Mutations at the interface between a nanobody and a SnoaL-like domain

The starting design is a 126-residue nanobody that sits against a SnoaL-like domain-containing protein from Bacteroidota, making most of its contacts through CDR3 and the rest through CDR2. All structures and binding outcomes described here come from computation rather than experiment.

Target sequence: MAEPFRQYNLKSSIMKDQTKLPATISELVAAQNNYNSTAFAALFTDDAVVHDEGKQHTGIPAIRRWNEAANEKYRTKLETVHFSGDEHEGVLQVLVSGNFDGSPIRLHYNFTFEDSKIKTLKIS

Starting nanobody: EVQLQASGGGLVQAGGSLRLSCAASGRTFSTFIMAWFRQAPGKEREFVTAINLNNGYTSYTDSVKGRFTISRDNAKNTVYLEMNSLKPEDTAVYYCATSFSRYFQSNFKASDVDYWGQGTQVTVSS

Co-folded model of the target and the binder:
Amino acid sequence: MAEPFRQYNLKSSIMKDQTKLPATISELVAAQNNYNSTAFAALFTDDAVVHDEGKQHTGIPAIRRWNEAANEKYRTKLETVHFSGDEHEGVLQVLVSGNFDGSPIRLHYNFTFEDSKIKTLKIS
Amino acid sequence: EVQLQASGGGLVQAGGSLRLSCAASGRTFSTFIMAWFRQAPGKEREFVTAINLNNGYTSYTDSVKGRFTISRDNAKNTVYLEMNSLKPEDTAVYYCATSFSRYFQSNFKASDVDYWGQGTQVTVSS
Repeated sequence: MAEPFRQYNLKSSIMKDQTKLPATISELVAAQNNYNSTAFAALFTDDAVVHDEGKQHTGIPAIRRWNEAANEKYRTKLETVHFSGDEHEGVLQVLVSGNFDGSPIRLHYNFTFEDSKIKTLKIS
Repeated sequence: EVQLQASGGGLVQAGGSLRLSCAASGRTFSTFIMAWFRQAPGKEREFVTAINLNNGYTSYTDSVKGRFTISRDNAKNTVYLEMNSLKPEDTAVYYCATSFSRYFQSNFKASDVDYWGQGTQVTVSS
């Protein structure tokens, strides 16, 4: 990625390499798997919304608190299966393991992005 | 805002069968678990069975395994409890219940329930 400088691969890396994750998504998965809710929430825009369990969590402080509470209860870890998308939106398929019966379960993380940060996340 | 309507209770002889139903209405998109609890006279309300509506995962308390089956009809937002080989010890008021939680934990308790339906009496005679 160091050469030829940037003209190119930054735009296309999300679209063309289904086995590679965008940097923001890689960082999100790492933050989740380390239970670092501050790092997790920092990947979102100031007005971002997470939709989970029929509820909405708006803004970075609320998203951090939501992630902290979920981590305390379930201690979920993500194993990435597949990512498809571009610089505006994408879907991450994950296996989610944790302190719950029937672990692991396959979920879809549906993203929209703004300036390489997450603007919305819907877990389904 | 979720309403739960349970039906199907009654009197049955030991060894008999009953089918309970629980229809959910209102804002059901927020609920992922439907469950049955029961309460015998003078006892605490106890967990019987649950189904996760997203993936179909089911759980049963030990005393009903092999005799009770929970199932769902997604088109009607309804779950069923098929109770076979009924025993006098199954006599109770049966309550359907729902939870917003996406994940089921084996320590699921009445305090984890977000909405309760009205009960339906099941009486099993000797």

Numbering runs sequentially along each chain, without an antibody scheme. In CDR3, Tyr103 lies against the target's Tyr74, Thr76, Val96, Phe100, Ile105 and Leu107, a largely hydrophobic patch, while Arg102 forms a salt bridge with target Asp52. Binder Phe104 and Ser106 hydrogen-bond to target Asp101, which also meets Tyr57 of CDR2. Each trial mutates the best design so far, called the parent sequence.

In the first trial, S30Q+Y103S sharply lowers predicted affinity, and no reliable pose emerges. Ser30 in CDR1 has no steady contact to lose, so the likelier cause is position 103, where serine cannot cover the patch as the tyrosine ring does.

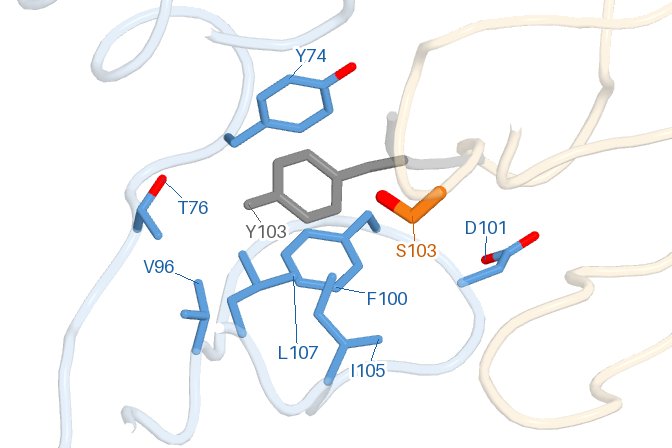
Y103S beside target Tyr74, Val96, Phe100 and Ile105, with the old side chain gray, the new one orange and target residues blue. In every panel, a dashed line is a polar contact in that particular model; some don't hold up in repeat predictions, and the text doesn't count them.

T31V+R102P+A110P greatly improves predicted affinity and becomes the parent sequence. Proline gives up the arginine's salt bridge and hydrogen bonds to rest on target Ile105 and Leu107. The pose shifts, bringing binder Phe32 onto target Leu107 and Ser124 and letting Ser101 hydrogen-bond to target Glu53. Val31 and Pro110 make no steady contact. Nonpolar packing and a stiffer CDR3 may explain the gain, though no mutation is tested alone.

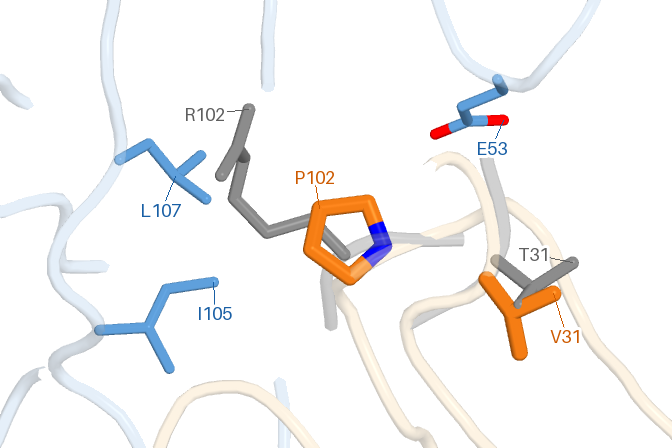
R102P and T31V near target Glu53, Ile105 and Leu107, with the old binder laid onto the new pose.

The Y57R+Y103W variant is predicted to be strongly detrimental, and its placement is uncertain. Arginine removes the ring lying on target Asp101 and Gly102, while tryptophan may be too bulky for the patch around Tyr103.

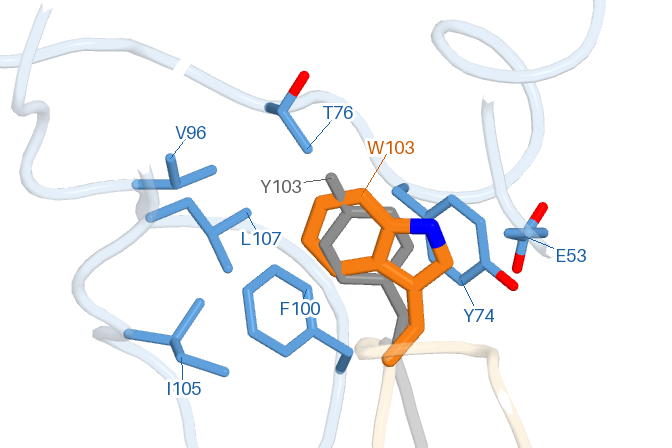
Y103W among target Tyr74, Val96, Phe100, Ile105 and Leu107.

With S30L+F104L in place, the target is engaged better in the model, and both mutations are kept. Leu30 just reaches target Gly54. Leu104 loses the phenylalanine's packing on target Asp101 but keeps the backbone hydrogen bond, which needs no aromatic ring. A few other contacts disappear, so the interface offers no clear explanation for the gain.

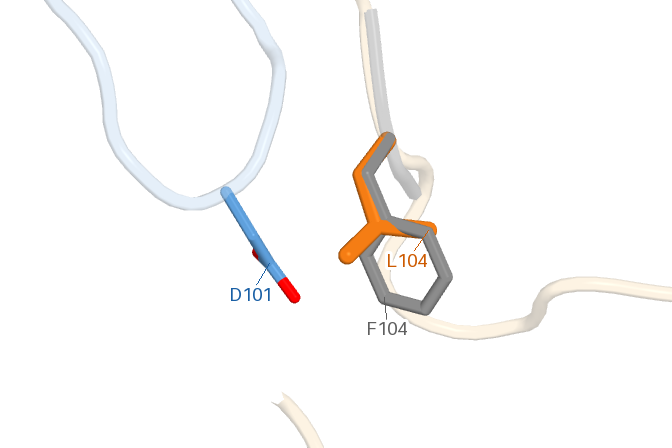
F104L beside target Asp101.

Introducing F100Y+S101N severely impairs predicted binding, leaving no dependable pose. In the parent sequence, both CDR3 residues lie against target Glu53, and Ser101 hydrogen-bonds to Glu53 and Tyr74. The larger asparagine may crowd this polar site.

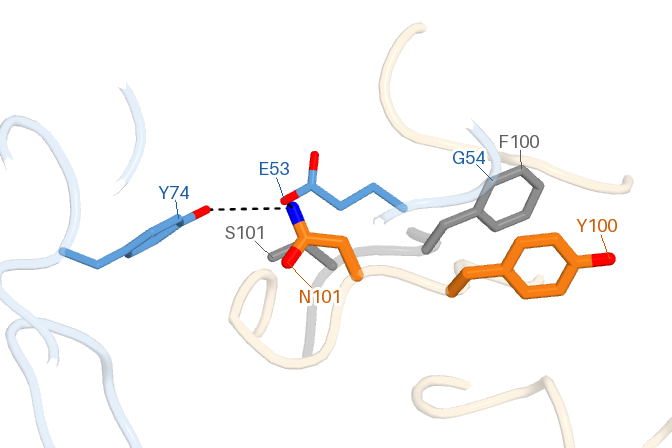
S101N and F100Y near target Glu53, Gly54 and Tyr74.

F100Y+Y103F shifts predicted binding unfavorably. Tyr100 still lies on target Glu53 and Phe103 meets the same six residues as before, but the Ser101 bond to Glu53 and the Pro102 contact with target Ile105 are lost, despite some gains elsewhere. Either changed hydroxyl could be responsible. That a pose survives with F100Y suggests S101N did more of the damage in the previous trial.

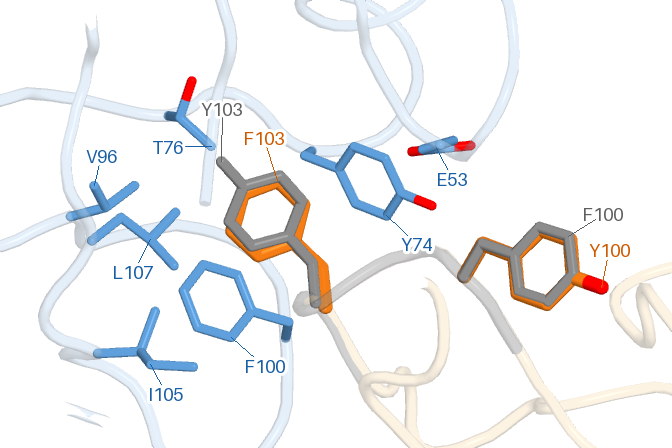
Y103F and F100Y near target Glu53, Tyr74 and Ile105, with the old binder laid onto the new pose.

Putting L30W+F100V+L104A into the binder makes predicted affinity fall steeply, with no credible pose. Tryptophan adds bulk beside target Gly54, while valine and alanine shrink the side chains next to target Glu53 and Asp101. Their effects cannot be separated.

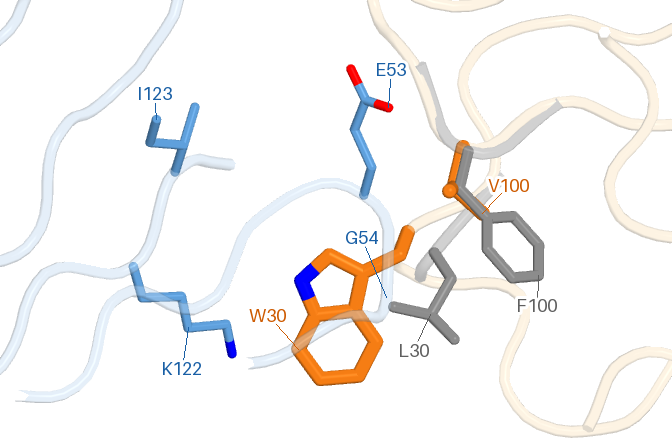
L30W and F100V near target Glu53 and Gly54, with the variant laid onto the earlier pose.

N52M+N54D+P102L leaves predicted affinity greatly diminished and the pose unresolved. In CDR2, Asn52 only grazes target Ile105, but Asn54 hydrogen-bonds to the backbone of target Arg106, and aspartate lacks its donor group. Leucine keeps position 102 nonpolar but releases the backbone constraint of proline.

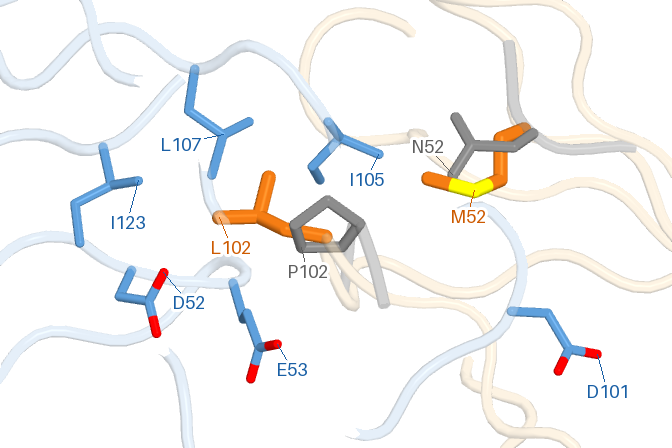
P102L and N52M near target Glu53, Asp101, Ile105 and Leu107.

L30I+S101D is computed to be very detrimental and yields no trustworthy pose. Isoleucine is a modest change at a light contact with target Gly54. Aspartate is the stronger suspect, since it puts a larger, negative side chain beside target Glu53.

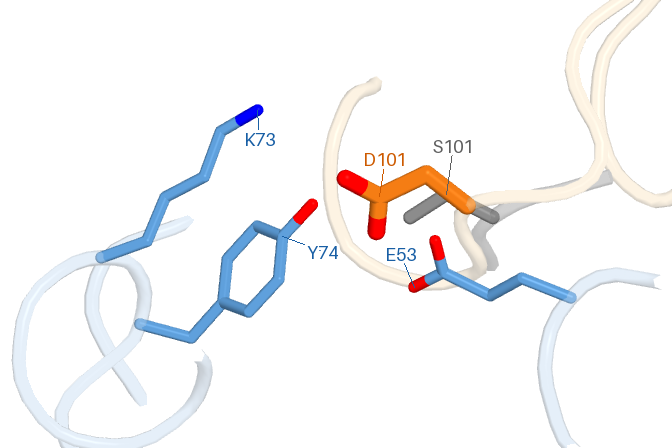
S101D near target Glu53, Lys73 and Tyr74, with the variant laid onto the earlier pose.

With N55H+Y103I+S106A, predicted engagement is far worse, and the binder finds no convincing placement. Asn55 and Ser106 hydrogen-bond to the target's Gly102 backbone and Asp101, respectively, in the parent sequence. Both bonds are put at risk, and isoleucine, though hydrophobic, lacks the flat ring of Tyr103.

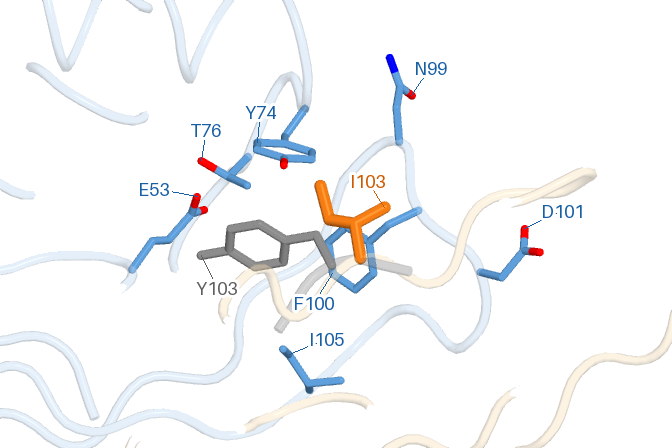
Y103I near target Tyr74, Phe100 and Ile105, with the variant laid onto the earlier pose.

When introduced, F29E+Q105P improves predicted binding and is carried forward. Phe29 has no steady contact, whereas Glu29 hydrogen-bonds through its backbone to target Arg6, whose positive charge may also suit it. Pro105 gives up glutamine's contacts with target Lys73, Tyr74 and Asn99 and only brushes Asp101, but neighboring Leu104 now packs on that aspartate. Proline may help hold the loop in shape.

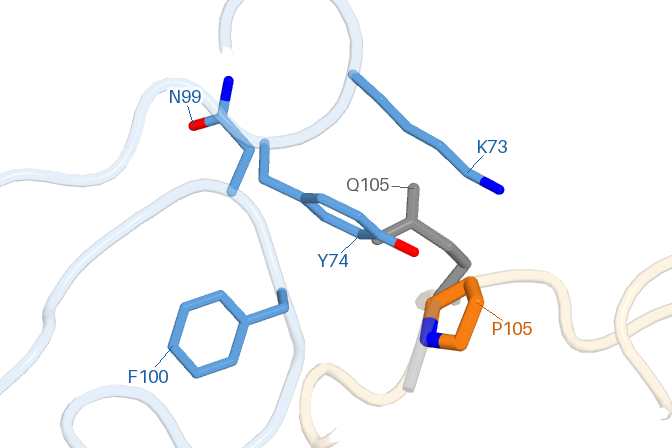
Q105P near target Lys73, Tyr74, Asn99 and Phe100.

Y57W+S59V+F100V moves predicted binding far in the unfavorable direction. Trp57 still lies on target Asp101 and Gly102, Val100 still meets Glu53, and Val59 presses on Asp101 where serine only grazed it. The contacts do not explain the loss, although covering a carboxylate with nonpolar groups could be costly.

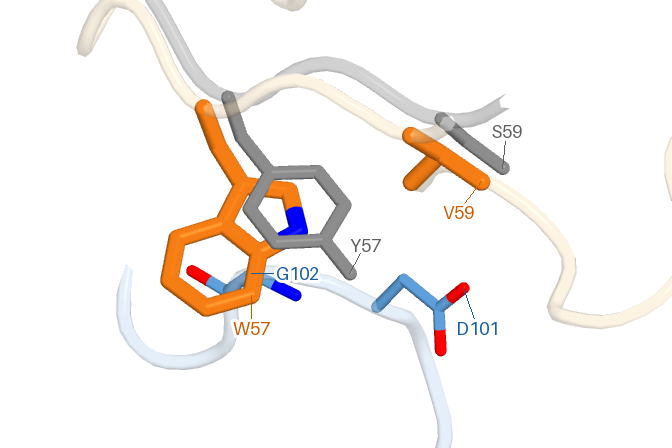
Y57W and S59V beside target Asp101 and Gly102.

Predicted affinity falls with L30G+L53R. In the current parent sequence, Leu30 rests on target Gly54 and Leu53 on target Phe5, and neither replacement makes a steady contact. The pose shifts and Asn55 loses its bond to target Gly102, suggesting that these peripheral nonpolar contacts help position the binder.

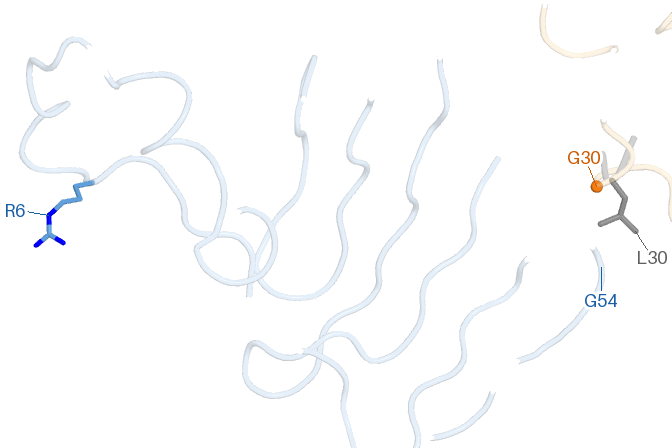
L30G near target Arg6 and Gly54.

Predicted affinity is drastically reduced by F32D+N55F+Y57R, and no pose is well supported. Aspartate replaces a ring that packs on target Arg6, Leu107 and Ser124, phenylalanine cannot make the Asn55 side-chain bond to target Gly102, and Tyr57 is again removed. Any of these could account for the result.

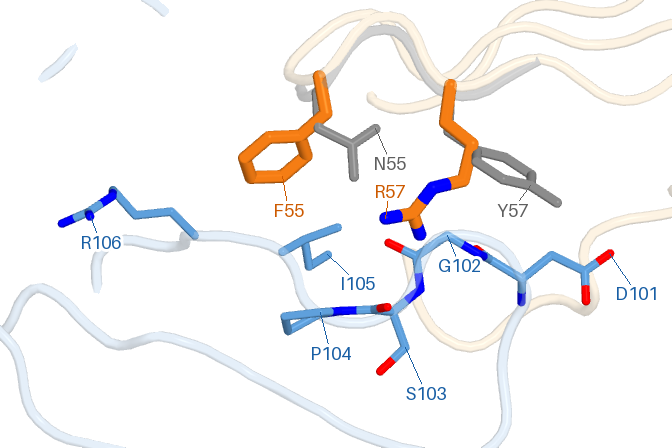
N55F and Y57R along target Asp101 to Arg106, with the variant laid onto the earlier pose.

S101G+S106F proves roughly inconsequential for predicted binding and is not kept. Glycine loses the hydrogen bonds to target Glu53 and Tyr74, while Phe106 turns a slight touch into packing on target Asn99, Phe100 and Asp101. In the shifted pose, Tyr57 and Ser59 gain hydrogen bonds to Asp101, while Asn54 and Asn55 lose theirs to the target backbone. Gains and losses appear to cancel, so the Ser101 hydroxyl is dispensable in this setting.

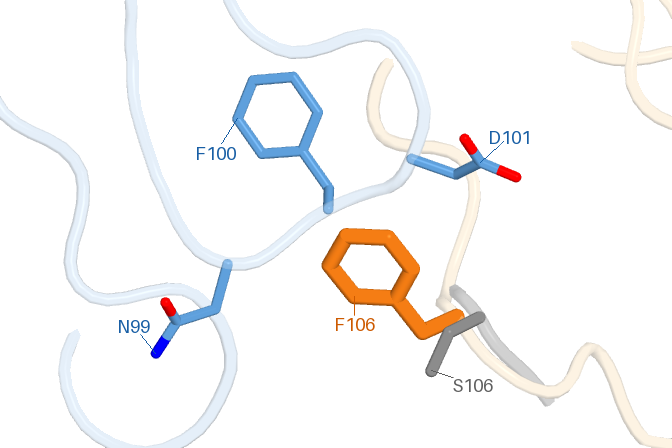
S106F beside target Asn99, Phe100 and Asp101.

With F100K+D112W in place, the target is engaged much more poorly in the prediction, and the pose is indeterminate. Lysine might complement target Glu53, but it removes the ring packed there, and tryptophan abolishes the salt bridge between Asp112 of CDR3 and target Lys73.

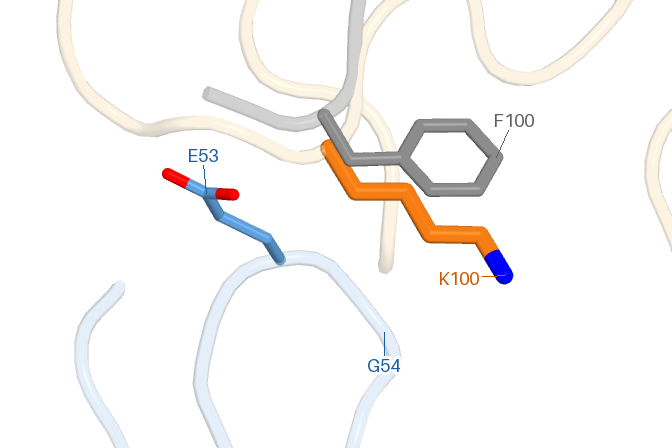
F100K near target Glu53 and Gly54.

V31L+Y57N badly impairs predicted binding, again without a reliable pose. Val31 by now packs on target Phe5, where the longer leucine may fit less well, and asparagine offers less surface than tyrosine to target Asp101 and Gly102.

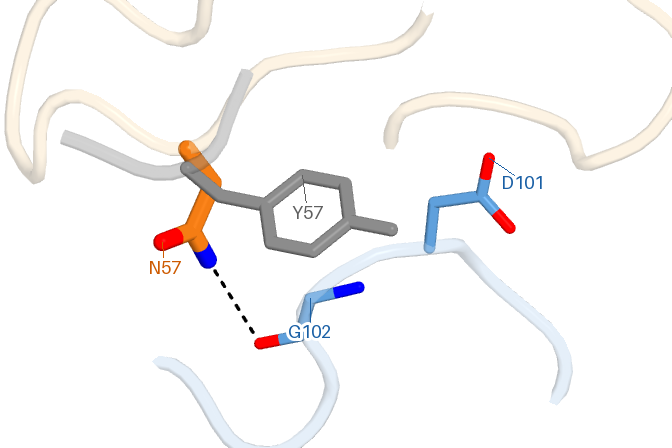
Y57N beside target Asp101 and Gly102.

The best design overall is therefore the parent sequence from the eleventh trial, carrying F29E+S30L+T31V+R102P+F104L+Q105P+A110P. Its interface is confidently modelled, and it is predicted to bind far better than the start.

Final nanobody: EVQLQASGGGLVQAGGSLRLSCAASGRTELVFIMAWFRQAPGKEREFVTAINLNNGYTSYTDSVKGRFTISRDNAKNTVYLEMNSLKPEDTAVYYCATSFSPYLPSNFKPSDVDYWGQGTQVTVSS

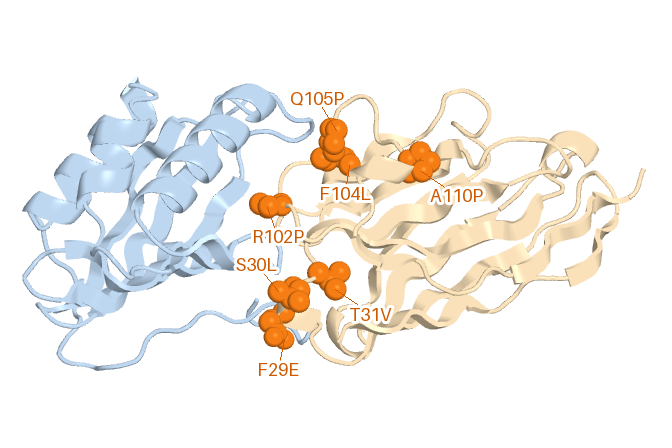
The final complex, with the target pale blue, the binder pale orange and side chains that differ from the start as orange spheres.

Because every trial combines mutations, the preferences of this target are inferences. The predictions favor tyrosine at binder position 103 on the hydrophobic patch, with Pro102 and Phe32 extending coverage of target Leu107. They also favor Tyr57 against target Asp101 and Gly102, and phenylalanine at 100 with a small, uncharged residue at 101 beside target Glu53. Aliphatic side chains suit the edge, with Val31 and Leu53 on target Phe5 and Leu30 on Gly54. Polar support comes from Asn54 and Asn55 to the target backbone, the Leu104 backbone to Asp101, the Glu29 backbone to Arg6, and Asp112 to Lys73, while CDR3 accommodates prolines at 105 and 110. The predictions argue against replacing Tyr57, Phe100 or Tyr103, even with other aromatics, and against adding bulk or negative charge at 101, since every variant that does so is modelled to bind worse.